# Pairing a minibinder with a strand of chorismate mutase

A tyrosine sits at the center of this site on chorismate mutase, offering its backbone for strand pairing and its ring for packing. Beside it lie aliphatic side chains bordered by charged residues.

Target sequence: MFTIRGATTINEDMKDEILNSVEELLSKIIEANNIDKEKIISIIFSATKDIKSVYPAEGARKMGITNASLMCLQEMEVENSLERCIRVMLLVNGDKNQTEVKNIYLRDSIILRPDILEGK

Starting minibinder, 63 residues: NNGSQETTIFFTADPARALWILKRVRKYAKKNPDKKVDIELELVKGFKGKPEFKITVVIKQLN

A model of the two together, with the target as the first chain:
């Protein structure tokens, strides 16, 4: 078993934008890692408190991820943290080594890797 | 065989953001000589056919 992380942001708290952004993020994760949707055991979503219009998990159901256990959580409130952000963590049944996994960061979520990007 | 490895992929449609990511990753590599950092930049057809920059960063801990 292995895990995959990813994140994205949205511009506005709108149902269609949330669902489209989740579909985009999960599609990129699946393609980059060659994932069989039926082998996904679970997906944990977190969303910042400014995302209220729909559960991000509905985006996974819309793209045909129906066997995985899905859970949506509210992201911790941290001062000066990224707004309008959706994170995911997938647990996948397969033989891929955890060190071979490709984590995916879209839009403004790239700042979630300050260890790589902020240079301090 | 070296230590742990992590692969991160960033996508952005903004070329200035793509260059910023490249600059920051190179700075990270300079500050972390105990790591091997490989960077690849591609222009790809993204979600629903919109072009995006795909930046693949592979960081490997050296022993």
């Amino acid at each position: 078993m292995f895990t995959i992380r990813g994140a994205t942001t949205i511009n506005e708290d709108m149902k269609d934008e949330i669902l489209n952004s989740v579909e985009e993020l999960l599609s990129k994760i699946i393609e980059a890692n060659n994932i069989d949707k039926e082998k996904i055991i679970s997906i944990i979503f977190s969303a910042t408190k400014d995302i209220k219009s729909v559960y991000p998990a509905e985006g996974a159901r819309k793209m045909g991820i129906t066997n995985a256990s899905l859970m949506c959580l509210q992201e911790m409130e941290v001062e000066n943290s990224l707004e309008r952000c959706i994170r995911v963590m997938l647990l996948v049944n397969g033989d891929k080594n955890q060190t071979e996994v490709k984590n995916i960061y879209l839009r403004d979520s790239i700042i979630l890797r300050p260890d790589i990007l902020e240079g301090k | 065989n070296n230590g742990s490895q992590e692969t991160t992929i960033f996508f952005t449609a903004d070329p200035a953001r793509a260059l910023w990511i490249l600059k920051r990753v190179r700075k990270y590599a300079k500050k972390n000589p105990d790591k091997k950092v490989d960077i690849e930049l591609e222009l790809v057809k993204g979600f629903k056919g919109k072009p995006e920059f795909k930046i693949t960063v592979v960081i490997k801990q050296l022993n």

The binder's first strand pairs with target Asn103 and Tyr105, its helix covers target Ile110, Ile116 and Leu117, and its second strand reaches target Glu23 and Glu24. Every structure and outcome here is a computed prediction, not a laboratory measurement. Each round alters the best design so far, called the parent sequence.

## The pairing strand and its flanks

In round 1, the predicted outcome for F10H/I59V, relative to the parent sequence, is a large loss. Binder Phe10, on the first strand, nestles against target Tyr105, Ile110, Arg113 and Leu117, while Ile59, on the third, touches target Ile116. The variant cannot be placed reliably. A polar histidine may suit this greasy surface poorly, though the shorter valine could contribute.

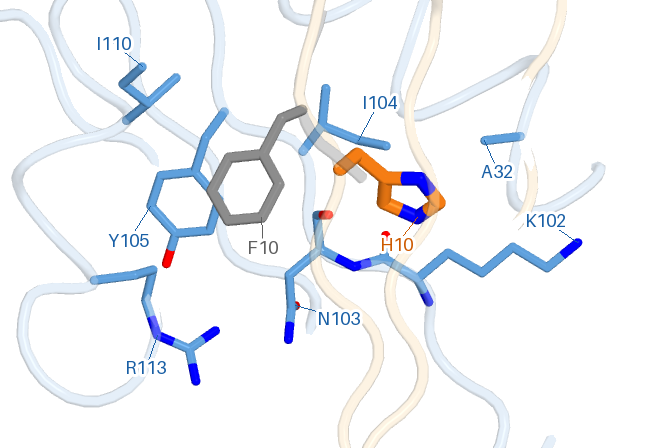
F10H, laid onto the earlier pose, with the old side chain gray, the new one orange and target residues including Tyr105, Ile110 and Arg113 blue. Each close-up shows one of several predicted models, with close polar atoms joined by dashes; the text goes by what most predictions agree on, which may be fewer bonds.

Round 2 tests R17E/F47L, and the computed verdict is a loss. Helix position 17 still touches target Ile110 but gives up its salt bridge to Asp108. On the binder's second strand, Leu47 keeps target Glu24 and loses Glu23, and hydrogen bonds from binder Arg24 and Lys48 also disappear. Placing an acid near target Asp108 is one plausible cost.

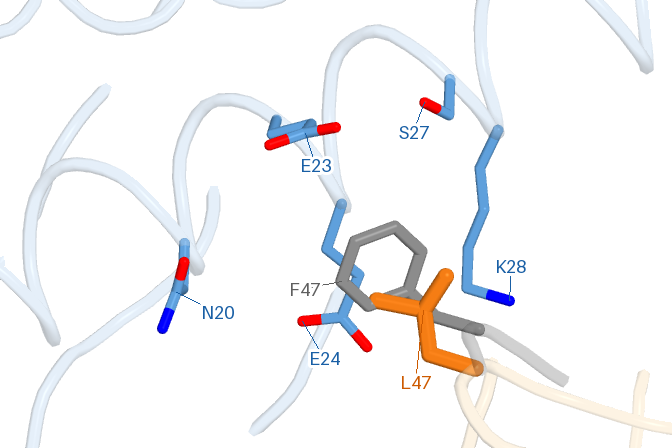
F47L beside target Glu23, Glu24 and Ser27.

Given F11L/Y28I, the round 3 variant is expected to fall far short of the parent sequence. Binder Phe11 rests against target Lys28, Ile104 and Leu106, and helix residue Tyr28 against target Asp115 and Ile116. No dependable pose emerges, perhaps because smaller branched side chains cannot cover what the rings do.

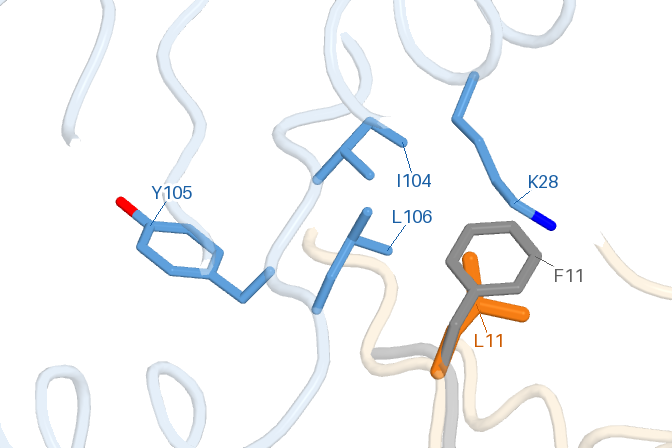
F11L among target Lys28, Ile104, Tyr105 and Leu106.

With Q5S/T7M/R24K in round 4, the target is predicted to be engaged less well. On the first strand, Ser5 loses the hydrogen bond to the backbone of target Thr99, while Met7 preserves pairing with target Asn103. On the helix, Lys24 touches target Leu117 but lacks arginine's hydrogen bonds to the Leu117 and Glu118 backbone. Binder Phe10 also loses some packing, so the cost may be shared.

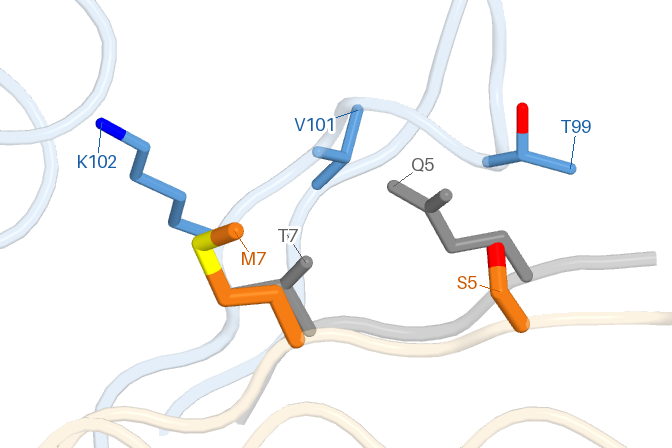
T7M and Q5S near target Thr99, Val101 and Lys102.

## The helix face and neighboring strand positions

With R17Q/V25L/K27R in round 5, the modelled binder appears to outbind the parent sequence. All three positions lie in the helix. Leu25 settles against target Ile116 and Leu117, which valine only grazes, and binder Phe10 now reaches Ile116 too. Gln17 keeps target Ile110 without the salt bridge, and Arg27 makes no lasting contact. Leucine's longer reach is a likely explanation, though it is not isolated. All three substitutions carry forward.

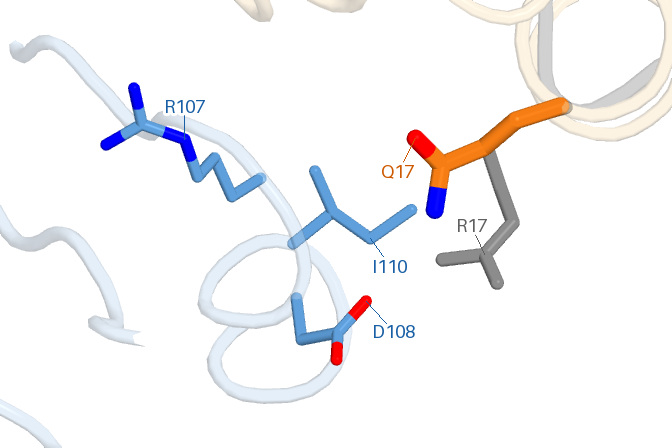
R17Q beside target Arg107, Asp108 and Ile110.

In round 6, the predicted outcome for F10I/R24K is a large loss. The parent's Phe10 spans the target patch from Tyr105 to Leu117, and its Arg24 also leans on Leu117. The variant has no trustworthy pose, but branched isoleucine is plausibly a poor replacement for a flat ring.

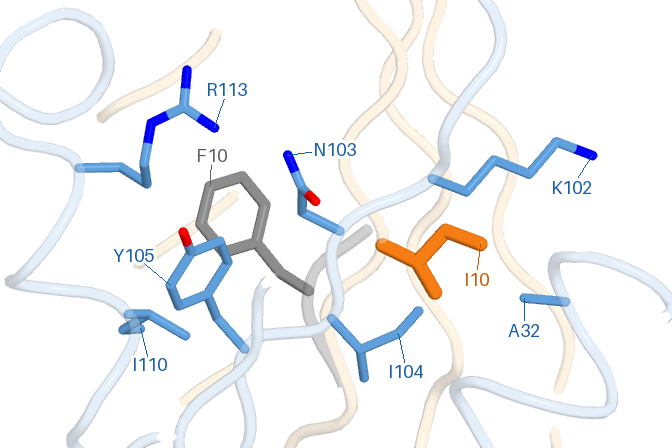
F10I with target Tyr105, Ile110 and Arg113.

Round 7 tries F11L/E52H, and the computed verdict is a large loss. Binder Phe11 and third-strand Glu52 both meet target Lys28 in the parent, through packing and a salt bridge respectively. Both variants containing Leu11 lack a reliable pose, which points toward the missing ring, although removing the acid may also hurt.

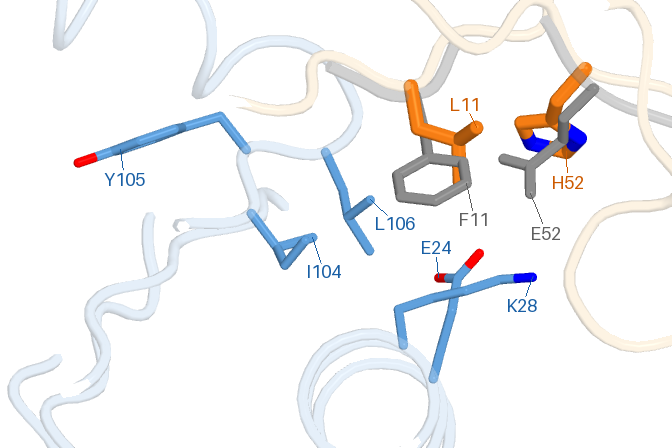
F11L and E52H near target Glu24, Lys28, Ile104 and Leu106.

Given F10Y/F11M, the round 8 variant is expected to bind far more weakly than the parent sequence. Tyr10 retains target Tyr105 and Ile110 but loses Arg113, Ile116 and Leu117. Met11 loses target Ile104 and the backbone hydrogen bond to Arg107. Binder Gln17 gains a bond to target Asp108, apparently too little to offset the thinner packing.

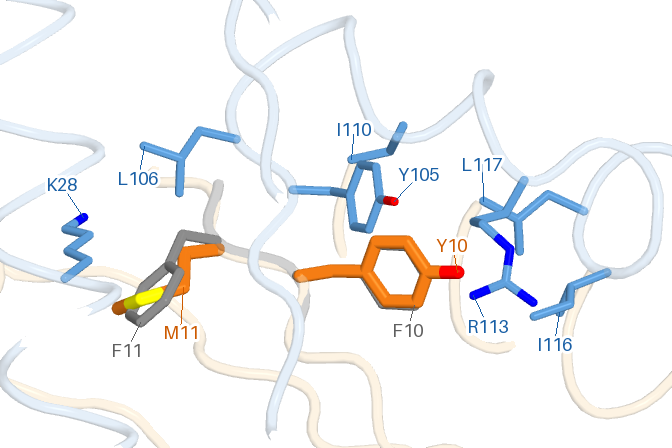
F10Y and F11M with target Lys28, Tyr105, Leu106 and Ile110.

With F10L/R24L in round 9, predicted engagement of the target is far worse. The substitutions remove the ring lying on target Tyr105 and the arginine lying on target Leu117, and the binder's placement becomes uncertain. Since leucine is also greasy, hydrophobicity alone may be insufficient at position 10.

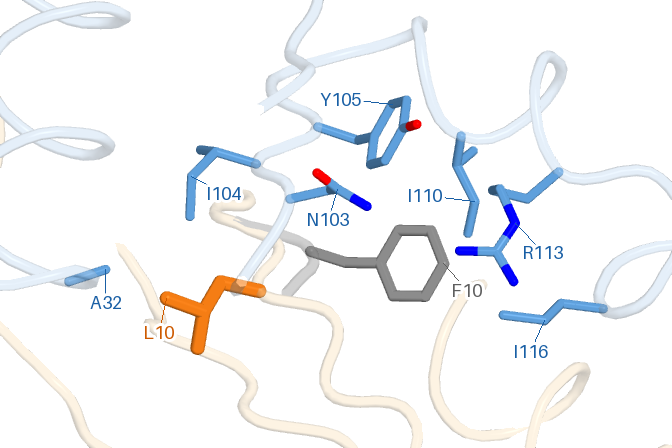
F10L near target Tyr105, Ile110, Arg113 and Ile116.

With Q5S/F10Y in round 10, the modelled binder appears to underperform the parent sequence. Ser5 again forfeits the bond to target Thr99, and Tyr10 again holds only target Tyr105 and Ile110. The added hydroxyl may be awkward to accommodate. The steeper drop in round 8 suggests that Met11 has its own cost.

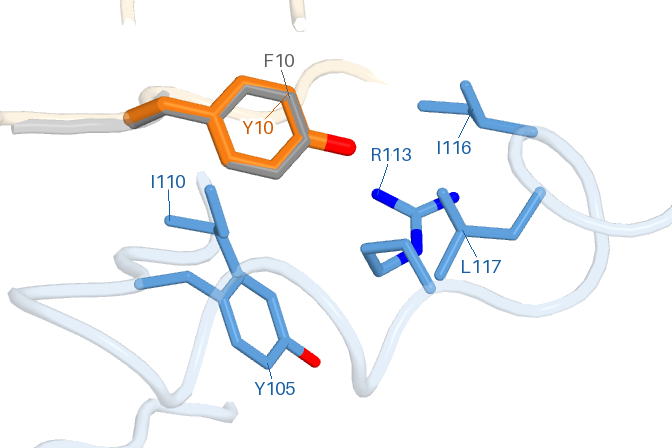
F10Y with target Tyr105, Ile110, Arg113, Ile116 and Leu117.

## Around target Ile110 and Leu117

In round 11, the predicted outcome for T8N/I21Y is a wash, and the parent sequence stays. On the strand, Asn8 reproduces threonine's contact with target Tyr105 and hydrogen bond to Arg113. On the helix, Tyr21 adds target Leu117 to its Ile110 contact, while binder Phe10 trades target Arg113, Ile116 and Leu117 for Leu106 and Arg107. The extra bulk seems to redistribute packing without improving it.

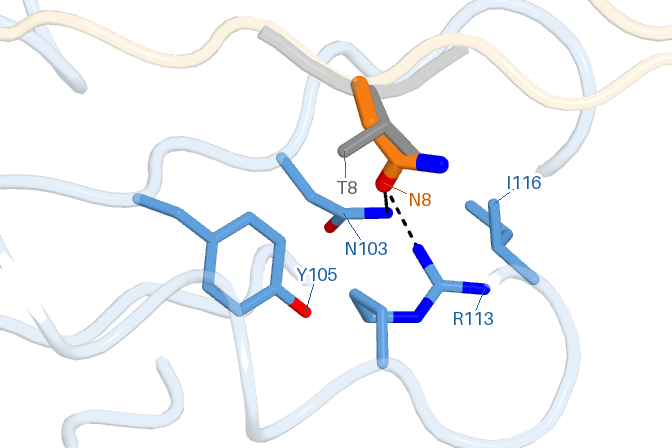
T8N beside target Asn103, Tyr105 and Arg113.

Round 12 tests L19A/I21T, and the computed verdict is a gain. Helix position 19 has no stable target contact in either form, and Thr21 only brushes target Ile110, where isoleucine packs. Binder Gln17 gains a hydrogen bond to target Asp108. Smaller side chains might let the helix settle, but the contacts explain this only partly. Both substitutions are kept.

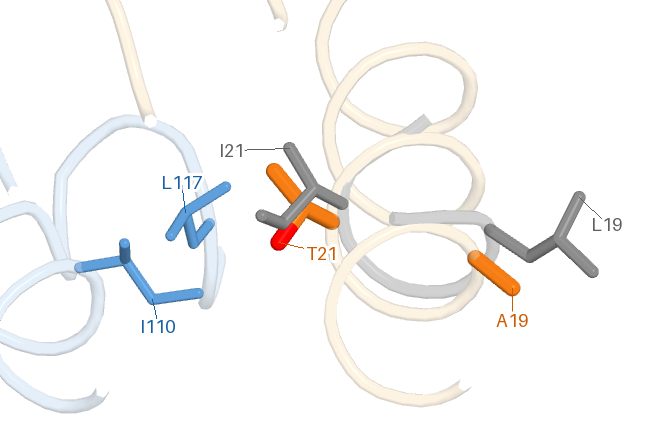
I21T and L19A with target Ile110 and Leu117.

## The second strand and the periphery

Given G3M/F47D, the round 13 variant is expected to roughly equal the parent sequence, and is not adopted. Loop position 3 stays clear of the target. Asp47 gives up the ring's packing against target Glu23, Glu24 and Ser27, and binder Lys48 loses its bond to target Asn20. These outlying contacts therefore seem to contribute little.

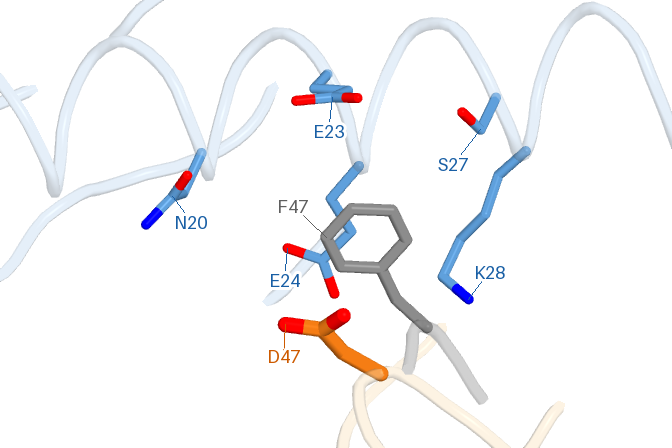
F47D near target Asn20, Glu23, Glu24 and Ser27.

With L41P/L43Y in round 14, the target is predicted to be engaged better than by the parent sequence. Neither second-strand position makes a persistent target contact before or after, so the contacts offer no explanation. An effect on the binder's own fold is possible. Both substitutions carry forward.

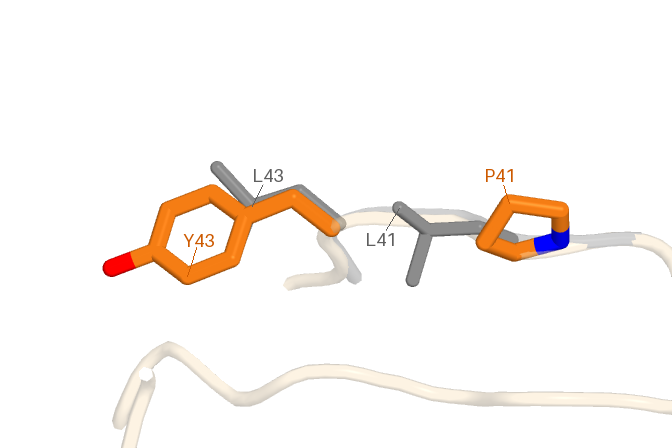
L41P and L43Y, with no target residue close enough to draw.

## Along the helix and across the sheet

With Q17E/L25A/K31R in round 15, the modelled binder appears to fall far behind the parent sequence. Glu17 replaces a hydrogen bond to target Asp108 with a close approach of like charges. Ala25 no longer reaches target Ile116 or Leu117, binder Phe10 loses Ile116, and Arg31 finds no steady partner. Repulsion and lost packing probably both contribute.

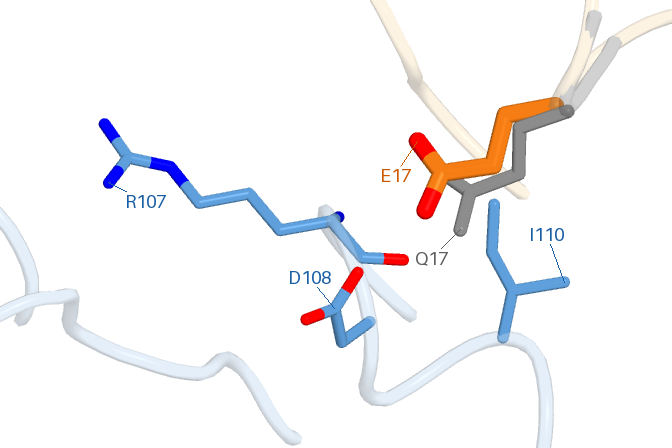
Q17E beside target Arg107, Asp108 and Ile110.

In round 16, the predicted outcome for T8G/F47K is a large loss. Gly8 has no side chain to pack against target Tyr105 or bond to Arg113, and Lys47 leaves the target helix. The pose shifts, and binder Phe10 and Trp20 shed contacts. Because position 47 tolerates aspartate, suspicion falls mainly on glycine, which also tends to destabilize strands.

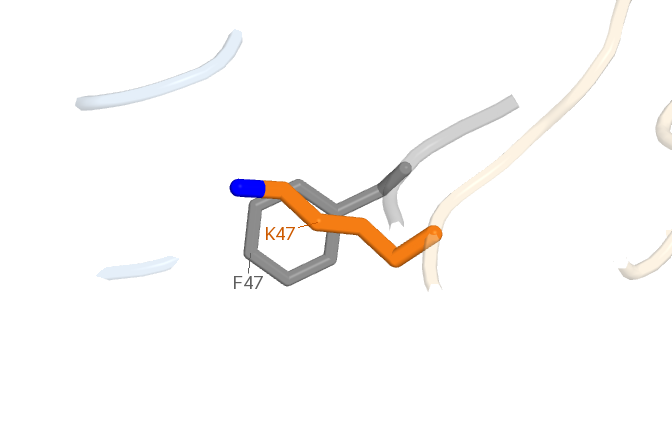
F47K, with the old binder laid onto the new pose and no target residue close enough to draw.

Round 17 tries K31R/N32R/P41L, and the computed verdict is neutral. Helix residue Arg31 now touches target Gly119 and bonds to its backbone, while loop residue Arg32 and strand residue Leu41 remain off the interface. Proline thus seems dispensable at position 41, unless the new contact masks its removal. The parent sequence is retained.

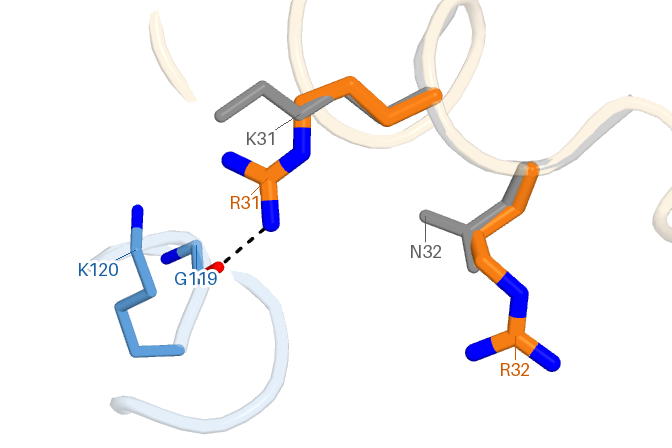
K31R and N32R near target Gly119 and Lys120.

## The whole interface

The best design comes from round 14 and carries R17Q/L19A/I21T/V25L/K27R/L41P/L43Y. It is predicted to bind far better than the start, with a confidently modelled interface.

Final sequence: NNGSQETTIFFTADPAQAAWTLKRLRRYAKKNPDKKVDIEPEYVKGFKGKPEFKITVVIKQLN

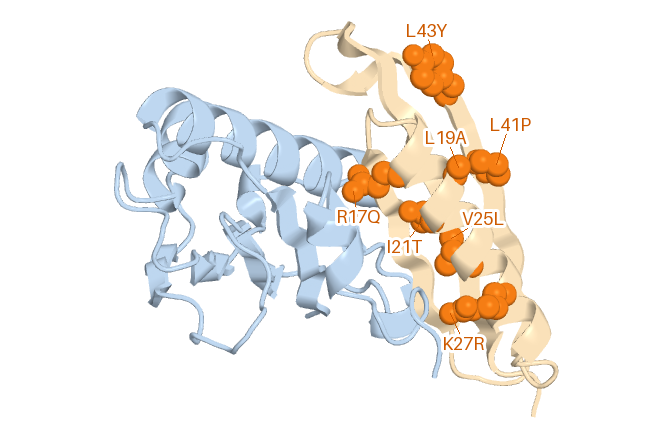
The final complex, with the target pale blue, the binder pale orange and side chains that differ from the start as orange spheres.

The predictions favor a binder strand paired with target Asn103, Tyr105 and Arg107, bearing phenylalanine at positions 10 and 11. Every variant replacing either ring fares worse, although each includes another substitution. Binder position 8 appears to need a small polar side chain that bonds to target Arg113. Binder Glu6, Ile9 and Trp20 also sit in the interface but remain untested.

On the binder helix, the predictions favor leucine at 25 against target Ile116 and Leu117, and neutral glutamine at 17 beside target Asp108, with Arg24 and Tyr28 retained. Binder positions 21 and 47 allow more variety. The changes to avoid are an acid at 17, glycine at 8, alanine at 25 and replacement of either central phenylalanine.